Shaping an antibody Fv against a response regulator receiver protein

A tyrosine on one of the target's strands is the landmark of this site, with hydrophobic residues on one side and a loop rich in aspartate and proline nearby. The target is a response regulator receiver protein from Frankiaceae, possibly one domain of it. All structures and effects described here come from computation, not measurement.

Target sequence: MRAIGTRPYIPGRALIVDDNDMIRTLVSRLLSHDGHEVDAAASVEDALALPVADYHALIIDVRLGAERGTDLIERLRSQDPSMPARCLLLTGGIDDDLPPDVAVLYKPFTADDLSAAVRALGDVQPSGASPR

Starting design: VH: QVQLTESGPGLVAPSQSLSITCTVSGFLLLIYRVHWVRQPPGKGLEWLVVIASERNKYYNSALKSRLSISKDNSKSQVFLKMNSLQTDDTAMYYCARLQTDAYWGQGTTLTVSS VL: DIELTQSPATLSVTPGDSVSLSCRASQSIRNRLHWYQQKSHESPRLLIKYATILESGIPSRFSGSGSGTDFTLSINSVETEDFGMYFCQQLYTSKTTFGGGTKLEIK

In silico complex, binder last:
Amino acid sequence: MRAIGTRPYIPGRALIVDDNDMIRTLVSRLLSHDGHEVDAAASVEDALALPVADYHALIIDVRLGAERGTDLIERLRSQDPSMPARCLLLTGGIDDDLPPDVAVLYKPFTADDLSAAVRALGDVQPSGASPR
Amino acid sequence: QVQLTESGPGLVAPSQSLSITCTVSGFLLLIYRVHWVRQPPGKGLEWLVVIASERNKYYNSALKSRLSISKDNSKSQVFLKMNSLQTDDTAMYYCARLQTDAYWGQGTTLTVSS
Amino acid sequence: DIELTQSPATLSVTPGDSVSLSCRASQSIRNRLHWYQQKSHESPRLLIKYATILESGIPSRFSGSGSGTDFTLSINSVETEDFGMYFCQQLYTSKTTFGGGTKLEIK
Repeated sequence: MRAIGTRPYIPGRALIVDDNDMIRTLVSRLLSHDGHEVDAAASVEDALALPVADYHALIIDVRLGAERGTDLIERLRSQDPSMPARCLLLTGGIDDDLPPDVAVLYKPFTADDLSAAVRALGDVQPSGASPR
Repeated sequence: QVQLTESGPGLVAPSQSLSITCTVSGFLLLIYRVHWVRQPPGKGLEWLVVIASERNKYYNSALKSRLSISKDNSKSQVFLKMNSLQTDDTAMYYCARLQTDAYWGQGTTLTVSS
Repeated sequence: DIELTQSPATLSVTPGDSVSLSCRASQSIRNRLHWYQQKSHESPRLLIKYATILESGIPSRFSGSGSGTDFTLSINSVETEDFGMYFCQQLYTSKTTFGGGTKLEIK
């Protein structure tokens, strides 16, 4: 059982990256209902045009048309090595060799699964970046 | 807070099988991978296996024929099985989350002895 | 499988000395290397992330450098609490592997 409220959770800004319009809308509605400020992008370039460093959670489909969500991860990593910790890859399970340091949610999943995954993702903080 | 706790038999006879459970809290097995790593007395760390999902499991090549791994997301448990134990399988067995940060259990000792 | 070779196997030093520990990968792992400290009867403790990033709460006398295949952990002015085992770990592939370790001991 995943206990809701085992630690404080504070919604923040989230980005959904998926080339499917219906999925972007559904995910945006779900995360907004959970209290997040949600932006959406349909491609790697559209995502990189946004203020990616401001999002505490980036939910990225591995398949983005002709591109891959893992390409976006590598672009984000090159800008800031702490970014992968805020990413959640969505995959159908046929994509091998996903980055071992990035959280992954395997399809099929329920709306509750996605909500819990985003909530749990926000609990991990980059280390060594902040003085006390 | 992230925690991992191993639970195993302690002492096992040669040729038998090891079954160890890792119980986790503070994170979801649904999205995070759990690794098993062992350490024989006075020796280094030997990575054994990782589970990401039912279809995404990776094994130490030298031990693959003796290892199996599974998990129950709803119970927050990961299960390791190792067959055909020999005395040189004596070690501390850890479960760990080894991604951008690292979280280790306290380990459970396995002794393989007659 | 990616092999990590650590050297030296043992390093005997006096408190106050500065030391460097080596980790070499059998192929490029870019910067996907973590360093750990392990004291007797304890679980490994993360020191350095991604070759160079100091983990929160780790003293600034520890630092990491390198990329590709050659990596170094440096301890400036070793303190008595620093004696123990040091391991490198690659997280470039799903089959994450560890180096054989370096024992840092009092001379």

Numbering runs sequentially along each chain. Binder residues are marked heavy-chain or light-chain, and unmarked residues are the target's. Each design is built on the current lead and compared with it.

Q: Does light-chain R30K weaken binding?

A: No, it is predicted to strengthen it. In CDR-L1, light-chain Arg30 forms a salt bridge with the target's Glu74, whereas lysine makes no steady contact. Heavy-chain Arg33 also loses hydrogen bonds, so the contacts leave the gain unexplained. This design becomes the current lead.

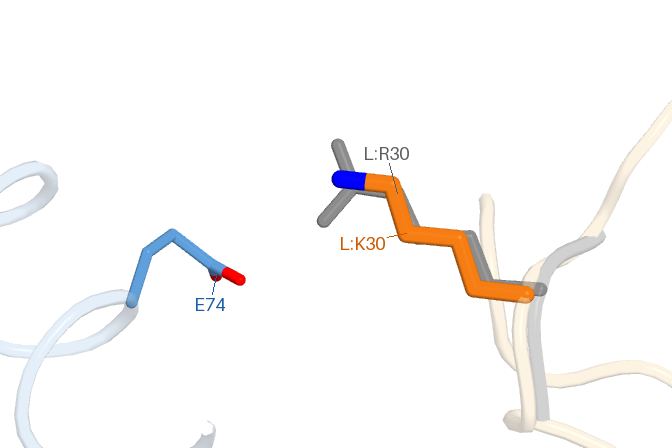
Light-chain R30K beside Glu74, with the old side chain gray, the new one orange and target residues blue. The close-ups each come from a single predicted structure, whose polar contacts are dashed; the text goes by what most predictions agree on, which may be fewer bonds.

Q: Does heavy-chain Y58L make the Fv a weaker binder?

A: Yes, far weaker in the prediction. Heavy-chain Tyr58, in CDR-H2, rests against the target's Asp97. Leucine meets Ile94 instead, the pose shifts, and heavy-chain Arg33 lets go of Leu98 and Pro100. Tyrosine's long, polar-tipped ring may suit this acidic loop better. The lead stays.

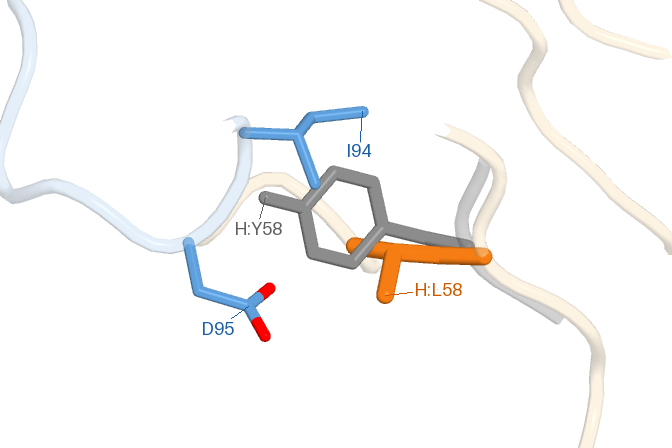
Heavy-chain Y58L near the target's Ile94 and Asp95, with the old binder laid onto the new pose.

Q: Verdict on heavy-chain N56K with light-chain N31D?

A: Beneficial, as modelled. In CDR-H2, heavy-chain Lys56 keeps asparagine's packing on the target's Tyr106 and also reaches Ile94, bringing positive charge toward the acidic loop. Light-chain position 31, in CDR-L1, has no steady contact before or after. Neither swap can be credited alone, and both enter the current lead.

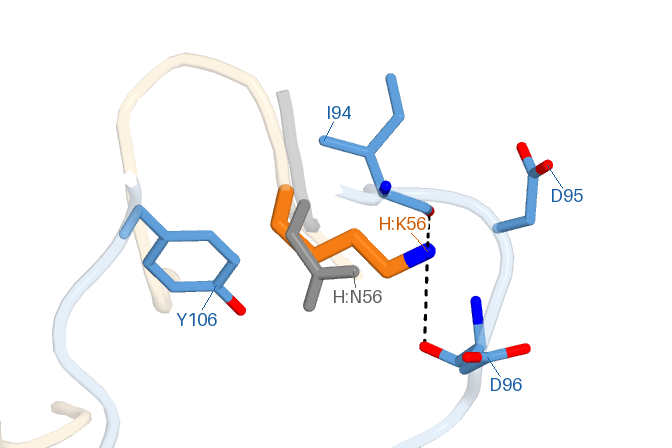
Heavy-chain N56K with the target's Ile94, Asp95, Asp96 and Tyr106.

Q: What do heavy-chain R33Y and Y103K do to affinity?

A: They reduce predicted affinity sharply. Heavy-chain Arg33, in CDR-H1, hydrogen-bonds to the target's Leu98 backbone and lies against Pro100, while tyrosine only packs against Val104. In CDR-H3, lysine gives up heavy-chain Tyr103's hydrogen bond to Asp123. Either loss could matter, and the pair is dropped.

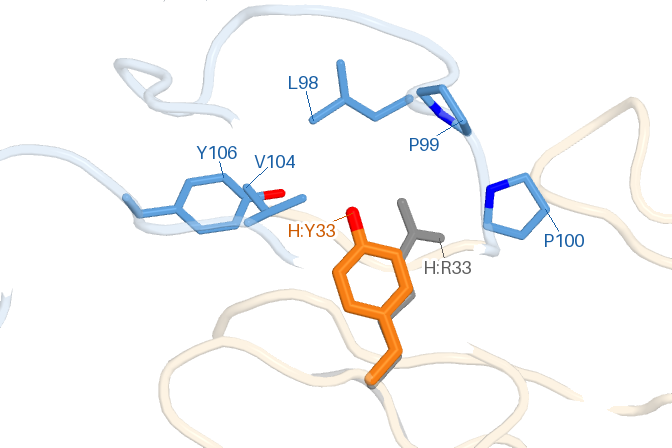
Heavy-chain R33Y with the target's Leu98, Pro99, Pro100, Val104 and Tyr106.

Q: Does the design with heavy-chain Y58F and light-chain L91V bind less well than the current lead?

A: Yes, it is expected to bind far less well. Lacking tyrosine's hydroxyl, heavy-chain Phe58 only grazes the target's Asp97. In CDR-L3, light-chain Leu91 sits against Asp101, but the shorter valine merely brushes Pro100. Both positions loosen their hold on the loop, so the blame cannot be divided. Neither swap is kept.

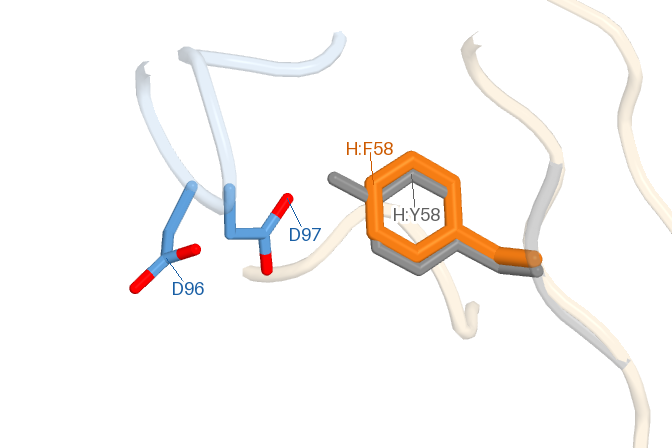
Heavy-chain Y58F beside the target's Asp96 and Asp97.

Q: Do heavy-chain S53D and light-chain L91K weaken binding?

A: No, predicted binding looks unaffected. In CDR-H2, heavy-chain Asp53 touches the target's Tyr106 as serine does. Light-chain Lys91 loses leucine's contact with Asp101, hinting that this contact is dispensable, though new ones elsewhere may compensate. The lead is unchanged.

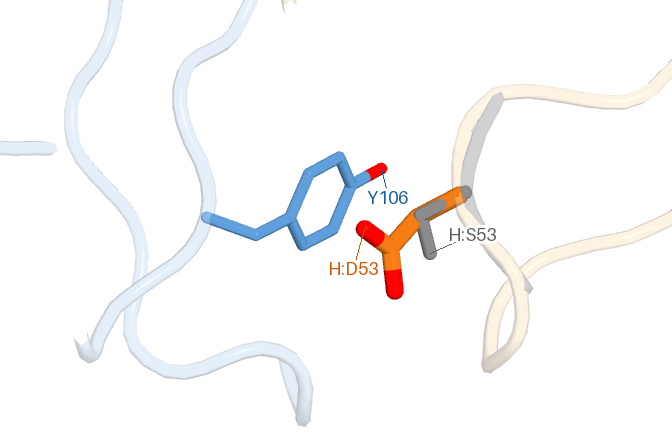
Heavy-chain S53D beside the target's Tyr106.

Q: Does heavy-chain R33M make the Fv a weaker binder?

A: Yes, much weaker by computation. Methionine still packs against the target's Pro100 but cannot replace arginine's hydrogen bond to the Leu98 backbone. Light-chain Ser94 also loses its bonds to Asp97. This lone swap suggests that the loop's carbonyls need arginine's hydrogen-bond donors, which stay in the lead.

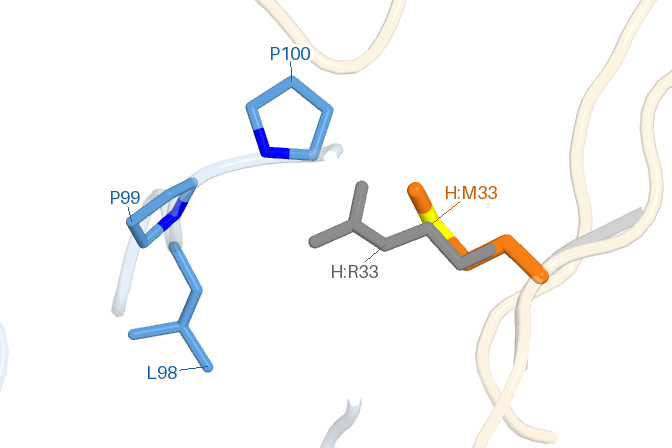
Heavy-chain R33M with the target's Leu98, Pro99 and Pro100.

Q: Verdict on heavy-chain K56R with light-chain S94P?

A: Detrimental, in the prediction. Heavy-chain Arg56 stays on the target's Tyr106 and trades Ile94 packing for a hydrogen bond to the Gly93 backbone. In CDR-L3, light-chain Ser94 bonds to Asp97 through backbone and side chain, and proline, with neither an amide hydrogen nor a hydroxyl, loses both bonds. That is a plausible cause, though not isolated. Both swaps are dropped.

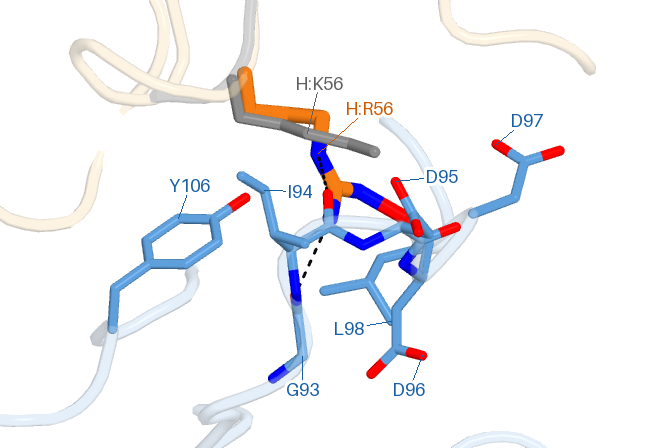
Heavy-chain K56R with the target's Gly93 to Leu98 and Tyr106.

Q: What do heavy-chain T100N and D101E do to affinity?

A: They leave predicted affinity about the same. In CDR-H3, asparagine loosens heavy-chain Thr100's packing on the target's Ala85, while glutamate removes heavy-chain Asp101's close approach to the like-charged Asp123. The effects may be small or may cancel. The lead stays.

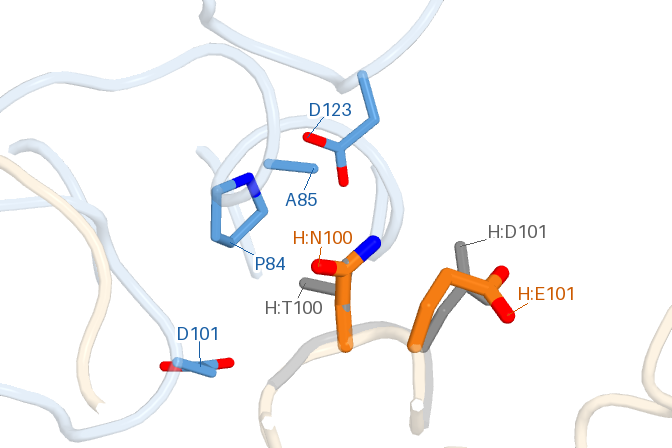
Heavy-chain T100N and D101E with the target's Pro84, Ala85, Asp101 and Asp123.

Q: Does the light-chain Y50R design bind less well than the current lead?

A: Yes, far less well, as modelled. Light-chain Tyr50, in CDR-L2, hydrogen-bonds to the target's Asp101, whereas arginine ends up against the positive Arg77. The pose shifts and heavy-chain Arg33 loses Leu98 and Pro100. The lost bond and charge repulsion probably both contribute. The swap is discarded.

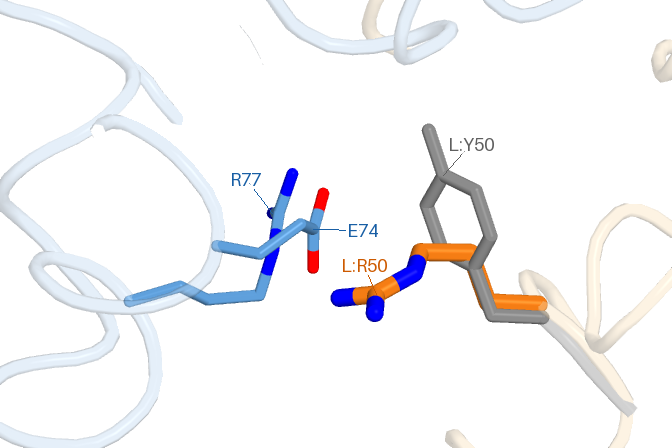
Light-chain Y50R near the target's Glu74 and Arg77, with the old binder laid onto the new pose.

Q: Do heavy-chain S53N and light-chain S94W weaken binding?

A: No, computed binding hardly moves. Heavy-chain Asn53 keeps contact with the target's Tyr106. Light-chain Trp94 gives up serine's bonds to Asp97 but bonds to the Leu98 backbone and packs against Pro100. Unlike proline, tryptophan can donate a hydrogen bond, which may explain the tolerance. The lead stands.

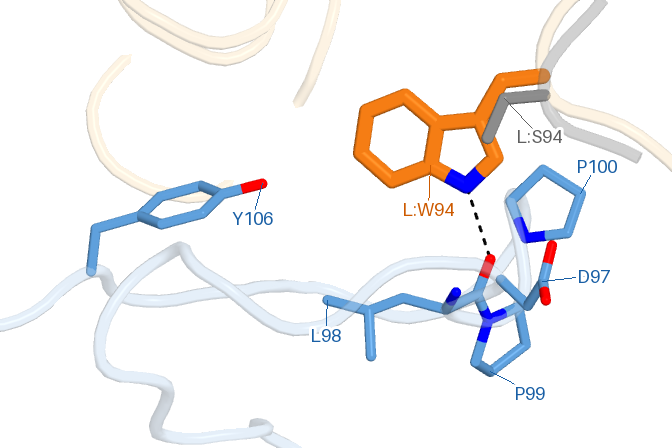
Light-chain S94W with the target's Asp97 to Pro100 and Tyr106.

Q: Do heavy-chain A52I and light-chain R32Y make the Fv a weaker binder?

A: Yes, it is predicted to be weaker. In CDR-L1, tyrosine replaces light-chain Arg32's salt bridge to the target's Glu74 with hydrogen bonds to Glu74 and Arg77, removing the like-charge pairing with Arg77. In CDR-H2, heavy-chain Ile52 meets Tyr106 as alanine does, but with more bulk. Crowding or the lost salt bridge could be responsible. Neither swap goes forward.

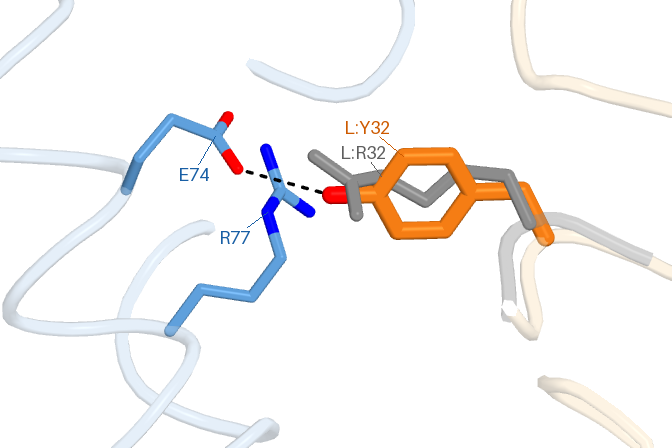
Light-chain R32Y with the target's Glu74 and Arg77.

Q: Verdict on heavy-chain S53H with Q99G?

A: Beneficial, by prediction. Heavy-chain His53 offers the target's Tyr106 a ring in place of serine. In CDR-H3, glycine gives up most of heavy-chain Gln99's contact with Asp101. Meanwhile heavy-chain Arg33 exchanges its Leu98 bond for bonds to the backbone of Pro99, Pro100 and Val102. Glycine may make room for this, but the swaps are not separated. Both join the current lead.

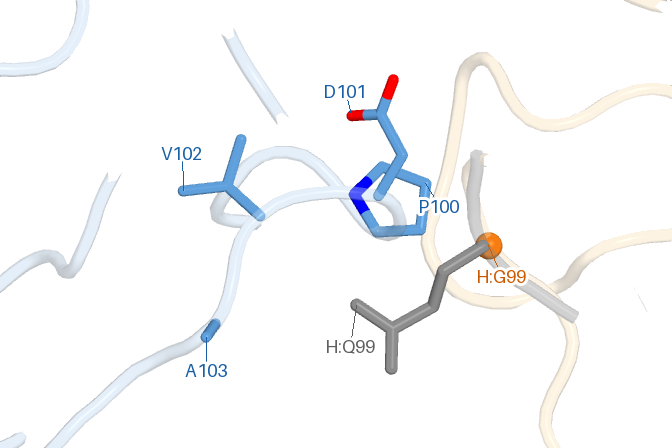
Heavy-chain Q99G with the target's Pro100, Asp101, Val102 and Ala103.

Q: What do heavy-chain Y32I and T100I do to affinity?

A: They leave it roughly alone in the prediction. In CDR-H1, isoleucine loses heavy-chain Tyr32's bond to the target's Gly122 backbone and most of its packing on Ala103. Heavy-chain Ile100 keeps Ala85 and adds Asp101, perhaps offsetting the loss. The lead is retained.

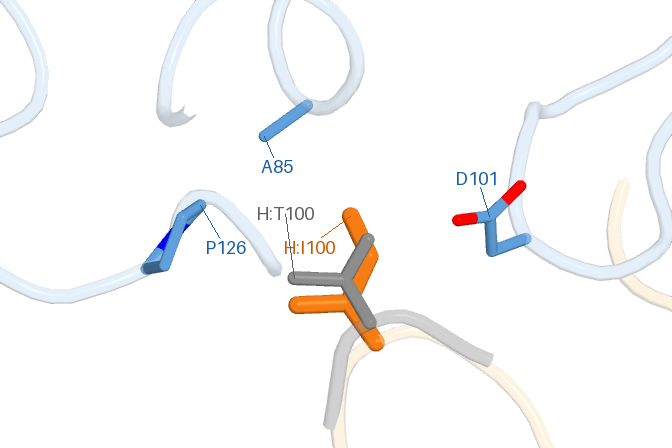
Heavy-chain T100I with the target's Ala85, Asp101 and Pro126.

Q: Does the heavy-chain Y103H design bind less well than the current lead?

A: No, it is expected to bind about as well. In this lead, heavy-chain Tyr103 only skims the target's Asp123, so histidine's lack of steady contact apparently costs little. The swap is not adopted.

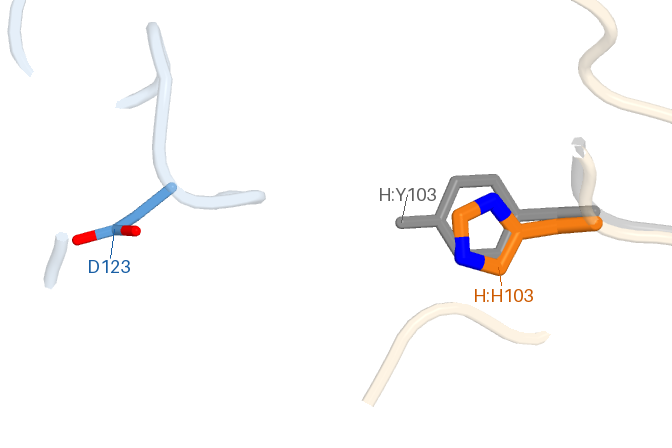
Heavy-chain Y103H near the target's Asp123.

Q: Do heavy-chain Y103K and light-chain L91E weaken binding?

A: Yes, modelled binding weakens. Heavy-chain Lys103 loses tyrosine's light touch on the target's Asp123, and heavy-chain Arg97 loses its salt bridge there. Light-chain Glu91 packs against Pro100 instead of Asp101, placing negative charge beside an acidic loop. Repulsion is plausible, but either swap could be responsible. The lead stays.

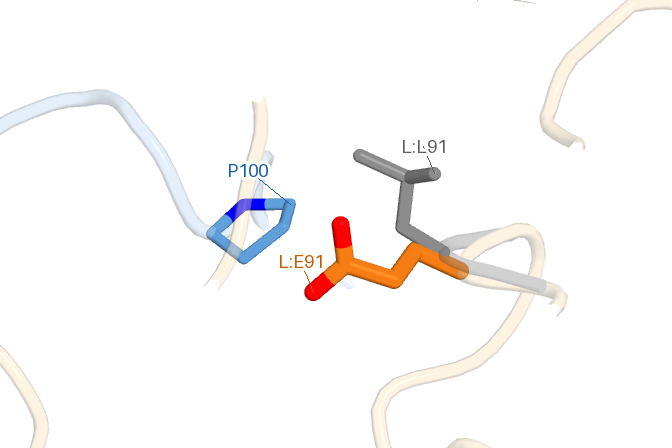
Light-chain L91E beside the target's Pro100, with the old binder laid onto the new pose.

The best design carries heavy-chain S53H, N56K and Q99G with light-chain R30K and N31D. It is predicted to bind far better than the start, with a confidently modelled interface.

Final design: VH: QVQLTESGPGLVAPSQSLSITCTVSGFLLLIYRVHWVRQPPGKGLEWLVVIAHERKKYYNSALKSRLSISKDNSKSQVFLKMNSLQTDDTAMYYCARLGTDAYWGQGTTLTVSS VL: DIELTQSPATLSVTPGDSVSLSCRASQSIKDRLHWYQQKSHESPRLLIKYATILESGIPSRFSGSGSGTDFTLSINSVETEDFGMYFCQQLYTSKTTFGGGTKLEIK

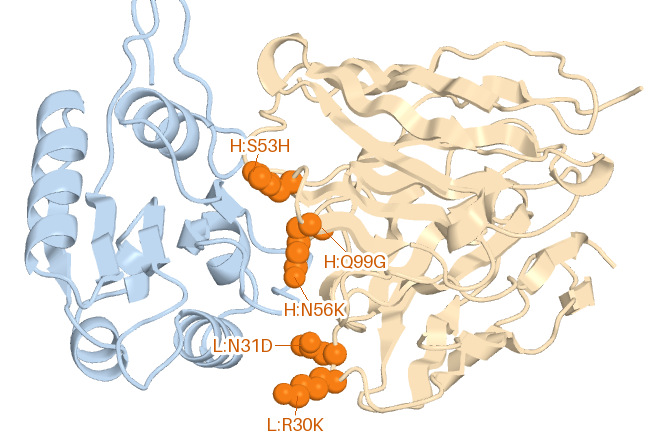
The final complex, with the target pale blue, the binder pale orange and side chains that differ from the start as orange spheres.

The predictions favor a hydrophobic anchor beside a polar grip. Heavy-chain Leu28, Leu30 and Ile31 cover the target's strand and helix around Leu105 and Ala117, with heavy-chain Ile31 bonding backbone to backbone with Val104, although none of the three is varied here. The clearest preferences lie along the target's acidic loop: arginine at heavy-chain 33 for its carbonyls, tyrosine at heavy-chain 58 against Asp97, and tyrosine at light-chain 50 for Asp101.

Paired swaps more tentatively favor heavy-chain Ala52, His53 and Lys56 around the target's Tyr106, glycine at heavy-chain 99, arginine at light-chain 32 facing Glu74, and a hydrogen-bond donor at light-chain 94. Heavy-chain 53 and 100 appear tolerant. The predictions argue against stripping polar groups from the loop-binding side chains, against arginine at light-chain 50 near Arg77 and, less certainly, against proline at light-chain 94 or glutamate at light-chain 91.